# Tuning an antibody Fv against a Dietzia DUF3558 protein

The target was a DUF3558 family protein from Dietzia.

Target sequence: MGVGLSGCASAGGEEEPTATTTSSASAEESGNPWDLPIEQRPALFDPCADVPADAVEQAVGAPIRLEELLTKSEPGQLQACGWSSDEVVLDLVATWKSHSDYLADPTGVVDGDGHPVGGRNALRLVDQENEPNTCRYLFFTGRGTVALTVSLATTFKTFRGHHFADACDVLQETATTLVEFLPPGDFR

Starting Fv, numbered sequentially along each chain: VH: QVQLVQSGAEVKKPGSSVKVSCKASGGSSYSYEFSWVRQAPGQGLEWMGRIDPTSGDTNYAQKFQGRVTITADKSTSTAYMELSSLRSEDTAVYYCARGEFSDIYGLIGLQYWGQGTLVTVSS VL: DIQMTQSPSSVSASVGDRVTITCRASQGIINFLAWYQQTPGKAPKLLIYAAKYRPSGVPSRFSGSGSGTDFTLTISSLQPEDFATYYCQQYYSYPGTFGPGTKVDIK

Here is the predicted structure of the unmutated complex.
Amino acid sequence: MGVGLSGCASAGGEEEPTATTTSSASAEESGNPWDLPIEQRPALFDPCADVPADAVEQAVGAPIRLEELLTKSEPGQLQACGWSSDEVVLDLVATWKSHSDYLADPTGVVDGDGHPVGGRNALRLVDQENEPNTCRYLFFTGRGTVALTVSLATTFKTFRGHHFADACDVLQETATTLVEFLPPGDFR
Amino acid sequence: QVQLVQSGAEVKKPGSSVKVSCKASGGSSYSYEFSWVRQAPGQGLEWMGRIDPTSGDTNYAQKFQGRVTITADKSTSTAYMELSSLRSEDTAVYYCARGEFSDIYGLIGLQYWGQGTLVTVSS
Amino acid sequence: DIQMTQSPSSVSASVGDRVTITCRASQGIINFLAWYQQTPGKAPKLLIYAAKYRPSGVPSRFSGSGSGTDFTLTISSLQPEDFATYYCQQYYSYPGTFGPGTKVDIK
């Protein structure tokens, strides 16, 4: 195994094992799915499948129901799931809309980029008009951009029995419970 | 922009059925659904039902349950509404409409509407 | 089913007037409310979704407000093309019921 040994010895079989020590998750994470055509990317994060209903209920602190009108599956293009309590509507939407596309989109007002949430970084979007009742975090993951939106449901913007809650404060609290279920990555 | 084109007007006898088509063209969108809304002469808008063309899921207003069937062919972007056991009070303009699903705002309401199809039920 | 009511059923107004139309749901619908304009002989046109947002192409004189059960459409300065019938619709749950309509007529 002369020349082959030279390649093995000089390449240091250790380099191969180190590069693949292991974890198939590490090897999988080395590629950037955003560099692929959409049809070749991994499946989008599916929030209805991957986020437990009782985790959502814990996050909002009240009984929830699945909202059909916030729930949609278009494989490869959009995966959405929404829930409501008497006080809060919460939804998760996964798409391949990029960080730069959101920055260029005039319909949302960027209120912070790199905003910390439970060890993750998020782009925060707020409502442009009137007193806001909705606040949104975007996470640019290896399985798509995941948008987490909270909307306060009642006229007095009640959360946990308190009036005049700030939707972005409610979002921060609920997102902290839910970020552990989101795919890894930060592809800004 | 999305355009919705419906099939032409129909004159029907009581007890028969009608099937109205609605073909969508143009535009780009992540996701959408078709809804059918009718309007009797001089009356308001009445929601009949909807379909998600990807899943095939439908919902019908109770008033039409058992008489209406909504189908879709996502490959041709076409929806169909069939109403059976027609009566004179089913005389109306039948609209198809398309609700878009936004990644930011969810369902936007019925953003695109067909031109309407007059169905006249008379003896 | 969620019942939708509208008030007034009709209003007579002049060009330049401020017109306010209200819509009430029989139970809370959060902000899942749309407003439509319909002129005679034409299909309805979406004016407002999610209680307050205007789709592209809708003039800024149209505004929506409200959440929960009580909603308002305001036309800040009525134009000749605004003489029409206005419908609210809840899309919080199926069936996506419409209100009975409010006719805005020239005075």

All structures and binding outcomes here came from computation, and none was measured.

## 1. Light-chain Tyr92Pro

Light-chain Tyr92, in CDR-L3, had rested against target Arg65 and Glu67 and hydrogen-bonded to both. Swapping it for proline brought a large predicted loss, so the starting design remained the incumbent. Proline touched target Leu69 instead, and neighboring light-chain Tyr94 lost target Glu68. Proline's short reach and constrained backbone may have suited this loop poorly.

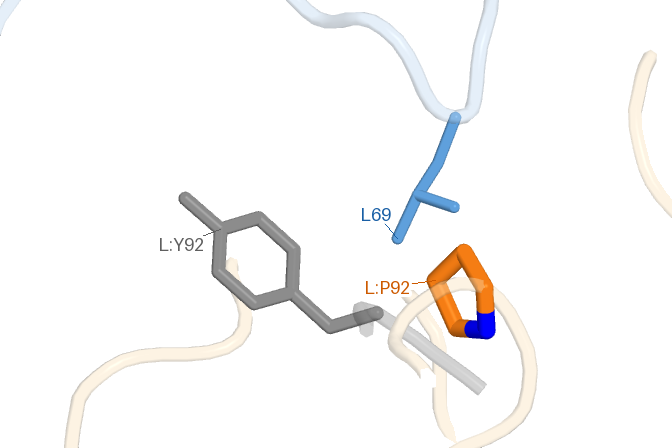
Light-chain Tyr92Pro near target Leu69, with the old binder overlaid on the new pose (old side chain gray, new orange, target blue). Only one of the repeated predictions is pictured each time, with dashes for its possible hydrogen bonds; the discussion ignores those that don't recur across predictions.

## 2. Heavy-chain Ile104Leu and light-chain Ile30Ala

Heavy-chain Ile104, in CDR-H3, had contacted target Tyr102 and Arg136, with a backbone hydrogen bond to the latter. Light-chain Ile30, in CDR-L1, had touched target Val89 and Ala153. The candidate scored above the starting design and became the incumbent.

Leucine kept the old contacts and added target Leu125, while alanine formed a backbone-to-backbone hydrogen bond with target Ala153. Different branching probably extended the hydrophobic fit, and a smaller side chain may have let the backbones approach. Neither swap could be credited alone.

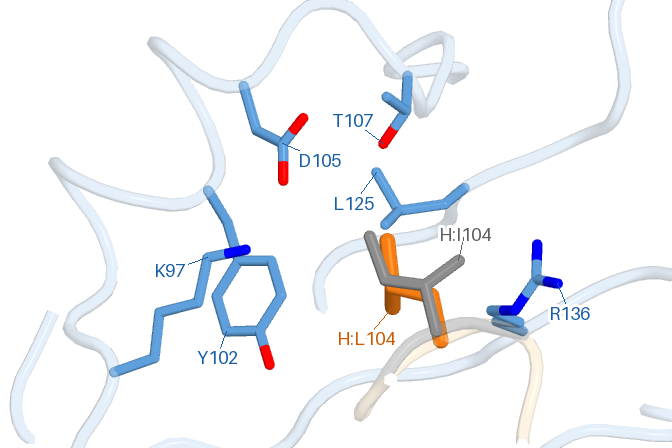
Heavy-chain Ile104Leu among target Tyr102, Leu125 and Arg136.

## 3. Light-chain Tyr94Leu

Light-chain Tyr94, in CDR-L3, had lain against target Glu68 and Leu69. With leucine there, predicted binding was stronger, and the swap was carried forward. The partners were unchanged, so contacts did not explain the gain, though a compact aliphatic group may have fitted target Leu69 more closely.

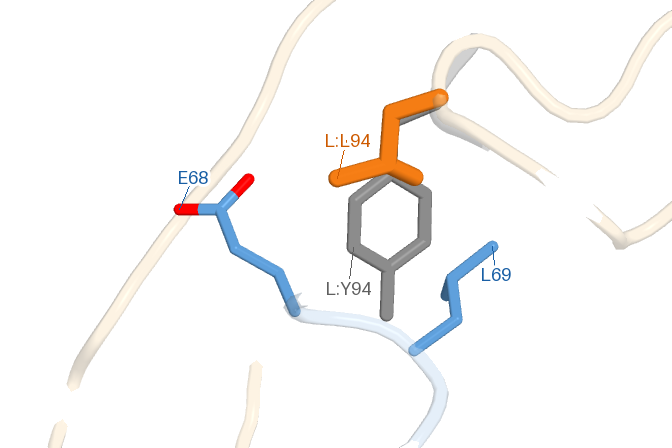
Light-chain Tyr94Leu beside target Glu68 and Leu69.

## 4. Heavy-chain Tyr30Thr and Ser31Asn

In CDR-H1, heavy-chain Tyr30 had leaned on target Gln77, and Ser31 had grazed target Lys72, Glu74 and Leu78. The candidate scored level with the incumbent and was set aside. Threonine only brushed target Glu74 and Gln77, while asparagine settled against target Glu74 and Leu78. The shifts may have canceled, or neither mattered much.

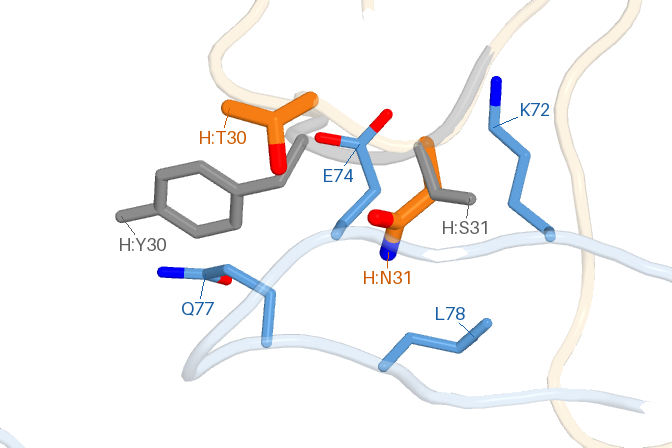
Heavy-chain Tyr30Thr and Ser31Asn near target Lys72, Glu74, Gln77 and Leu78.

## 5. Light-chain Leu94Phe

Light-chain Leu94 had contacted target Glu68 and Leu69. Phenylalanine was expected to reduce affinity, so leucine stayed. The ring touched the same residues. Since phenylalanine lacks tyrosine's hydroxyl and also trailed leucine, side-chain shape seemed a likelier explanation than polarity.

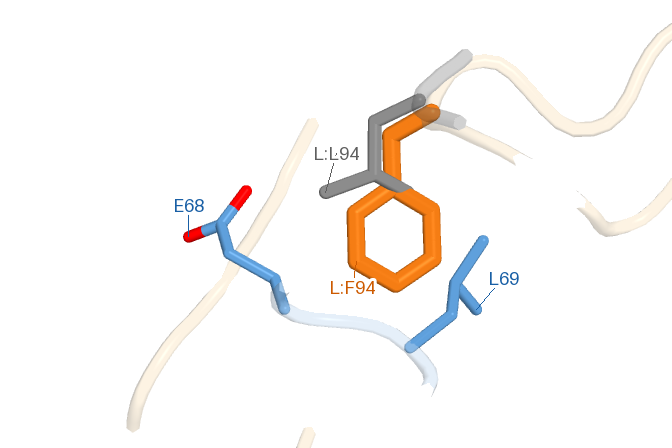
Light-chain Leu94Phe beside target Glu68 and Leu69.

## 6. Light-chain Phe32Leu

Light-chain Phe32, in CDR-L1, had covered target Leu70 and Val89. By the model, the leucine candidate was less likely to bind, and it was dropped. Leucine lost target Val89 and scarcely reached Leu70, suggesting that this greasy patch needed the ring's breadth.

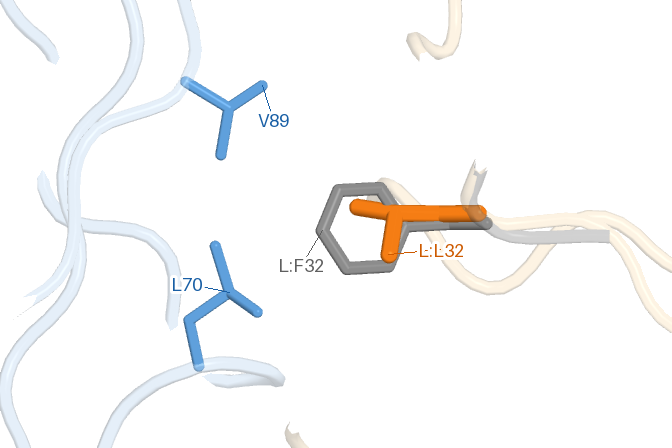
Light-chain Phe32Leu with target Leu70 and Val89.

## 7. Light-chain Gly28Tyr

Light-chain Gly28, in CDR-L1, had made glancing contact with target Ala153. The tyrosine candidate scored far below the incumbent.

Tyrosine lay against target Ala153 and hydrogen-bonded to the backbone of target Leu152 and Ala153. However, the backbone bonds from light-chain Ala30 to target Ala153 and from light-chain Thr69 to target Thr155 disappeared. Added bulk, or lost glycine flexibility, probably disturbed a close fit worth more than the new contacts.

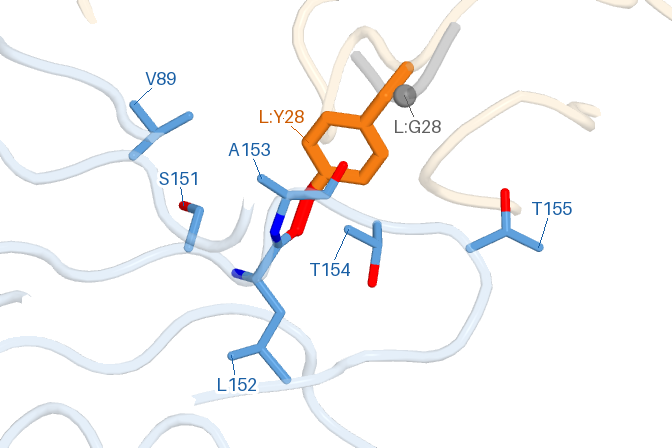
Light-chain Gly28Tyr near target Leu152, Ala153 and Thr155.

## 8. Heavy-chain Leu104Ile and light-chain Ala30Ile

These swaps restored both starting isoleucines. Heavy-chain Leu104 had touched target Tyr102, Leu125 and Arg136, and light-chain Ala30 had paired its backbone with target Ala153. Predicted binding was much weaker, and the incumbent stood.

The target Leu125 contact and that backbone pairing vanished, as did light-chain Thr69's bond to target Thr155. Light-chain Ile30 regained target Val89, evidently too little compensation. This supported the pair's value without separating its members.

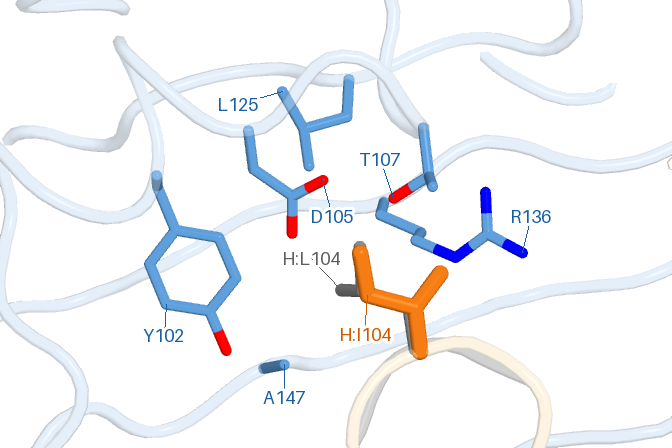
Heavy-chain Leu104Ile among target Tyr102, Leu125 and Arg136.

## 9. Heavy-chain Tyr30His

Heavy-chain Tyr30 had rested on target Gln77. Histidine gave neither a predicted gain nor a loss and was not kept. Its smaller ring made the same contact, which apparently did not require tyrosine.

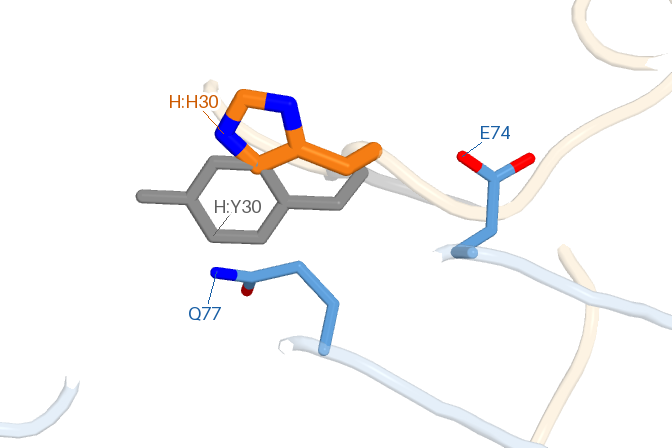
Heavy-chain Tyr30His near target Glu74 and Gln77.

## 10. Heavy-chain Phe101Ser

Heavy-chain Phe101, in CDR-H3, had nestled among target Leu70, Lys72, Leu78 and Ala80. Serine was expected to reduce affinity sharply, and phenylalanine stayed. Serine held no lasting contact with the target. A small polar group presumably could not cover the surface formed by those hydrophobic residues and the lysine's carbon chain.

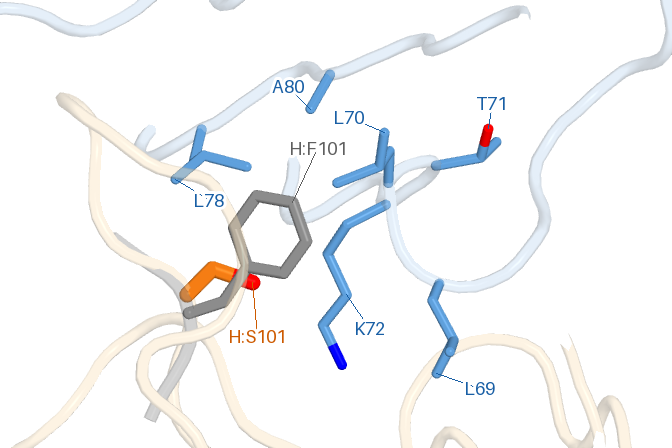
Heavy-chain Phe101Ser with target Leu70, Lys72, Leu78 and Ala80.

## 11. Light-chain Ile29Thr

The backbone of light-chain Ile29, in CDR-L1, had hydrogen-bonded to that of target Ala153. Threonine scored below the incumbent. The bond survived, so the contacts left the loss unexplained. Isoleucine may have supported the loop from within the antibody.

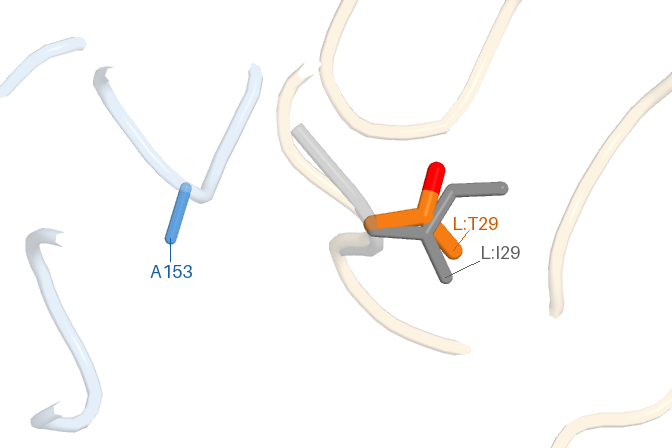
Light-chain Ile29Thr beside target Ala153.

## 12. Heavy-chain Tyr30Val

Heavy-chain Tyr30 had target Gln77 as its partner. With valine, predicted binding was about the same, and the incumbent stayed. Valine still reached target Gln77, suggesting that no ring was needed. Elsewhere, light-chain Lys52 traded its salt bridge with target Asp127 for a hydrogen bond to that residue's backbone.

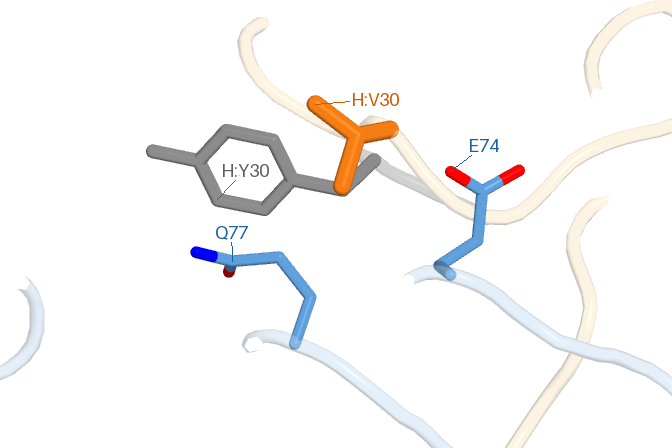
Heavy-chain Tyr30Val near target Glu74 and Gln77.

## 13. Light-chain Tyr53Asn

Light-chain Tyr53, in CDR-L2, had hydrogen-bonded to target Asp127 and touched Gln128. The asparagine candidate was about as likely to bind, by the model, and was not adopted. Asparagine merely skimmed target Thr107, and light-chain Lys52 lost its salt bridge to target Asp127. These polar links perhaps added little because water could replace them.

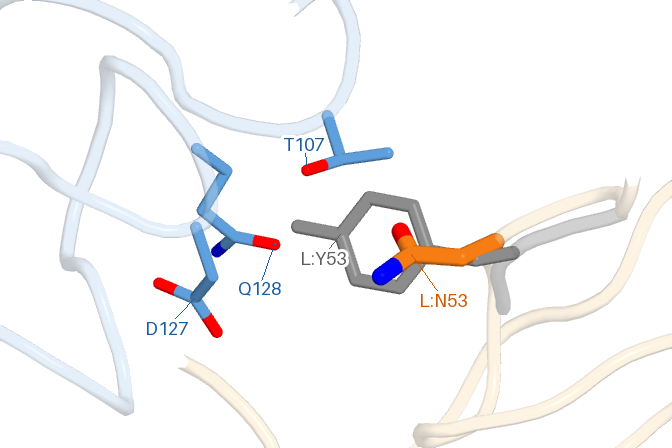
Light-chain Tyr53Asn with target Thr107, Asp127 and Gln128.

## 14. Light-chain Tyr92Leu

In the incumbent, light-chain Tyr92 had lain against target Val89. Leucine produced a predicted gain and was carried forward.

It touched both target Val89 and Glu67. Neighboring light-chain Ser93 gained a hydrogen bond to target Glu67, and light-chain Lys52 a salt bridge to target Glu129. Leucine probably preserved hydrophobic contact while making room for the serine, without proline's backbone constraint.

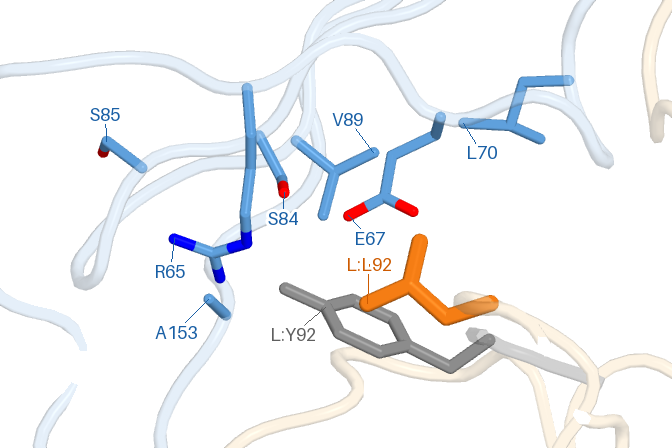
Light-chain Tyr92Leu near target Arg65, Glu67, Leu70 and Val89.

## 15. Heavy-chain Ser29Asp

Heavy-chain Ser29, in CDR-H1, had just reached target Gln77. Aspartate scored alongside the incumbent and was not kept. It found no consistent partner, so its charge probably faced solvent. Light-chain Thr69 lost its bonds to target Thr155, suggesting that these alone were not decisive.

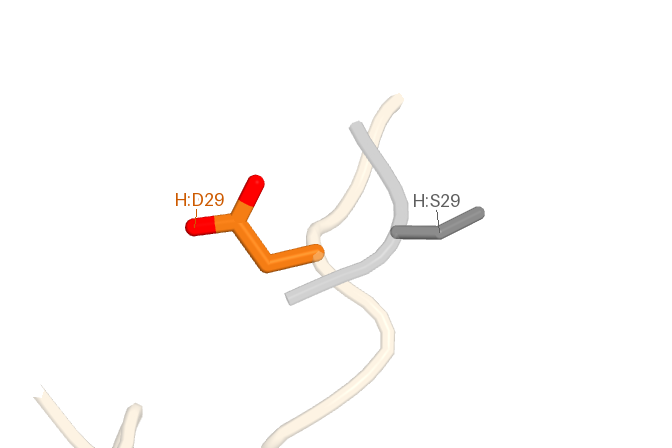
Heavy-chain Ser29Asp, with no target residue close enough to draw.

## 16. Heavy-chain Tyr32Ser and light-chain Leu94Phe

Heavy-chain Tyr32, in CDR-H1, had made a backbone hydrogen bond to target Lys72, and light-chain Leu94 had contacted target Glu68 and Leu69. Predicted binding hardly changed, and the incumbent remained.

Serine only grazed target Lys72, and phenylalanine kept just Leu69, which heavy-chain Trp47 now also touched. Phenylalanine's earlier cost may have been offset by the second swap or by light-chain Leu92, now present.

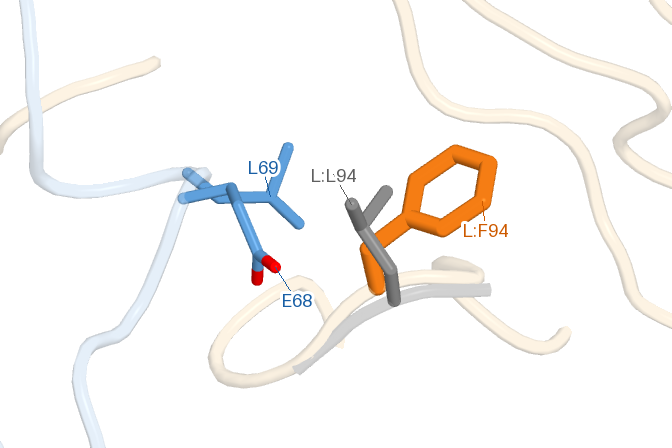
Light-chain Leu94Phe beside target Glu68 and Leu69.

## 17. Heavy-chain Ser102Asp and light-chain Leu94Tyr

Heavy-chain Ser102, in CDR-H3, had brushed target Leu78, while light-chain Leu94 had rested on target Glu68 and Leu69. The pair was expected to leave affinity about unchanged and was not adopted.

Aspartate made no stable contact, and tyrosine kept both partners. Heavy-chain Tyr105 gained a hydrogen bond to target Thr107, while heavy-chain Leu104 lost target Leu125. These changes may have balanced, and leucine's advantage at light-chain position 94 may have depended on context.

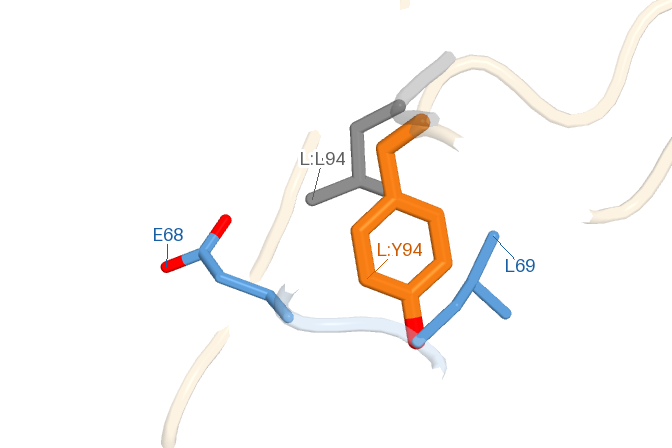
Light-chain Leu94Tyr beside target Glu68 and Leu69.

## What the predictions favored

Candidate 14 was the best overall, carrying heavy-chain Ile104Leu and light-chain Ile30Ala, Tyr92Leu and Tyr94Leu. It scored far above the starting design, with a confidently modelled interface.

Final sequence: VH: QVQLVQSGAEVKKPGSSVKVSCKASGGSSYSYEFSWVRQAPGQGLEWMGRIDPTSGDTNYAQKFQGRVTITADKSTSTAYMELSSLRSEDTAVYYCARGEFSDLYGLIGLQYWGQGTLVTVSS VL: DIQMTQSPSSVSASVGDRVTITCRASQGIANFLAWYQQTPGKAPKLLIYAAKYRPSGVPSRFSGSGSGTDFTLTISSLQPEDFATYYCQQYLSLPGTFGPGTKVDIK

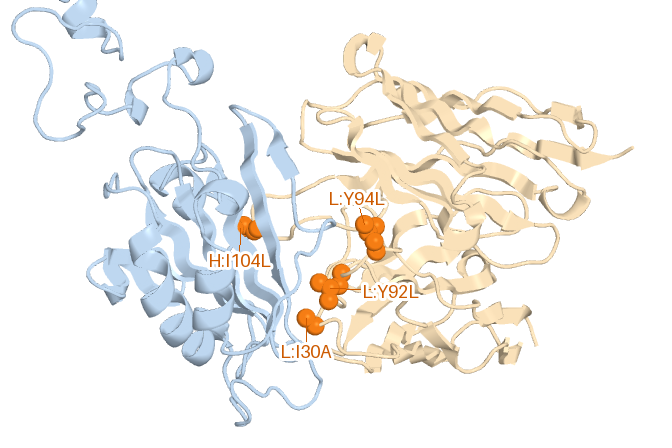
The final complex, with the target pale blue, the binder pale orange and side chains differing from the start as orange spheres.

The predictions favored well-fitted hydrophobic side chains. Phenylalanine suited heavy-chain position 101, over target Leu70, Lys72, Leu78 and Ala80, and light-chain position 32, over target Leu70 and Val89. Leucine suited light-chain position 92, by target Glu67 and Val89, and, in single swaps, position 94, by target Glu68 and Leu69.

They also favored a close backbone approach to target Ala153, with light-chain Gly28, Ile29 and Ala30. That alanine was tested only together with heavy-chain Leu104, which reached target Tyr102, Leu125 and Arg136. Heavy-chain Asp52 and Thr54 kept their polar contacts with target Lys72 and Glu74, respectively, but were never varied. Heavy-chain positions 29 and 30 and light-chain position 53 tolerated the swaps tried.

The changes to avoid, by these predictions, were shrinking either phenylalanine, restoring both starting isoleucines together, and placing a bulky ring at light-chain position 28, threonine at 29 or proline at 92.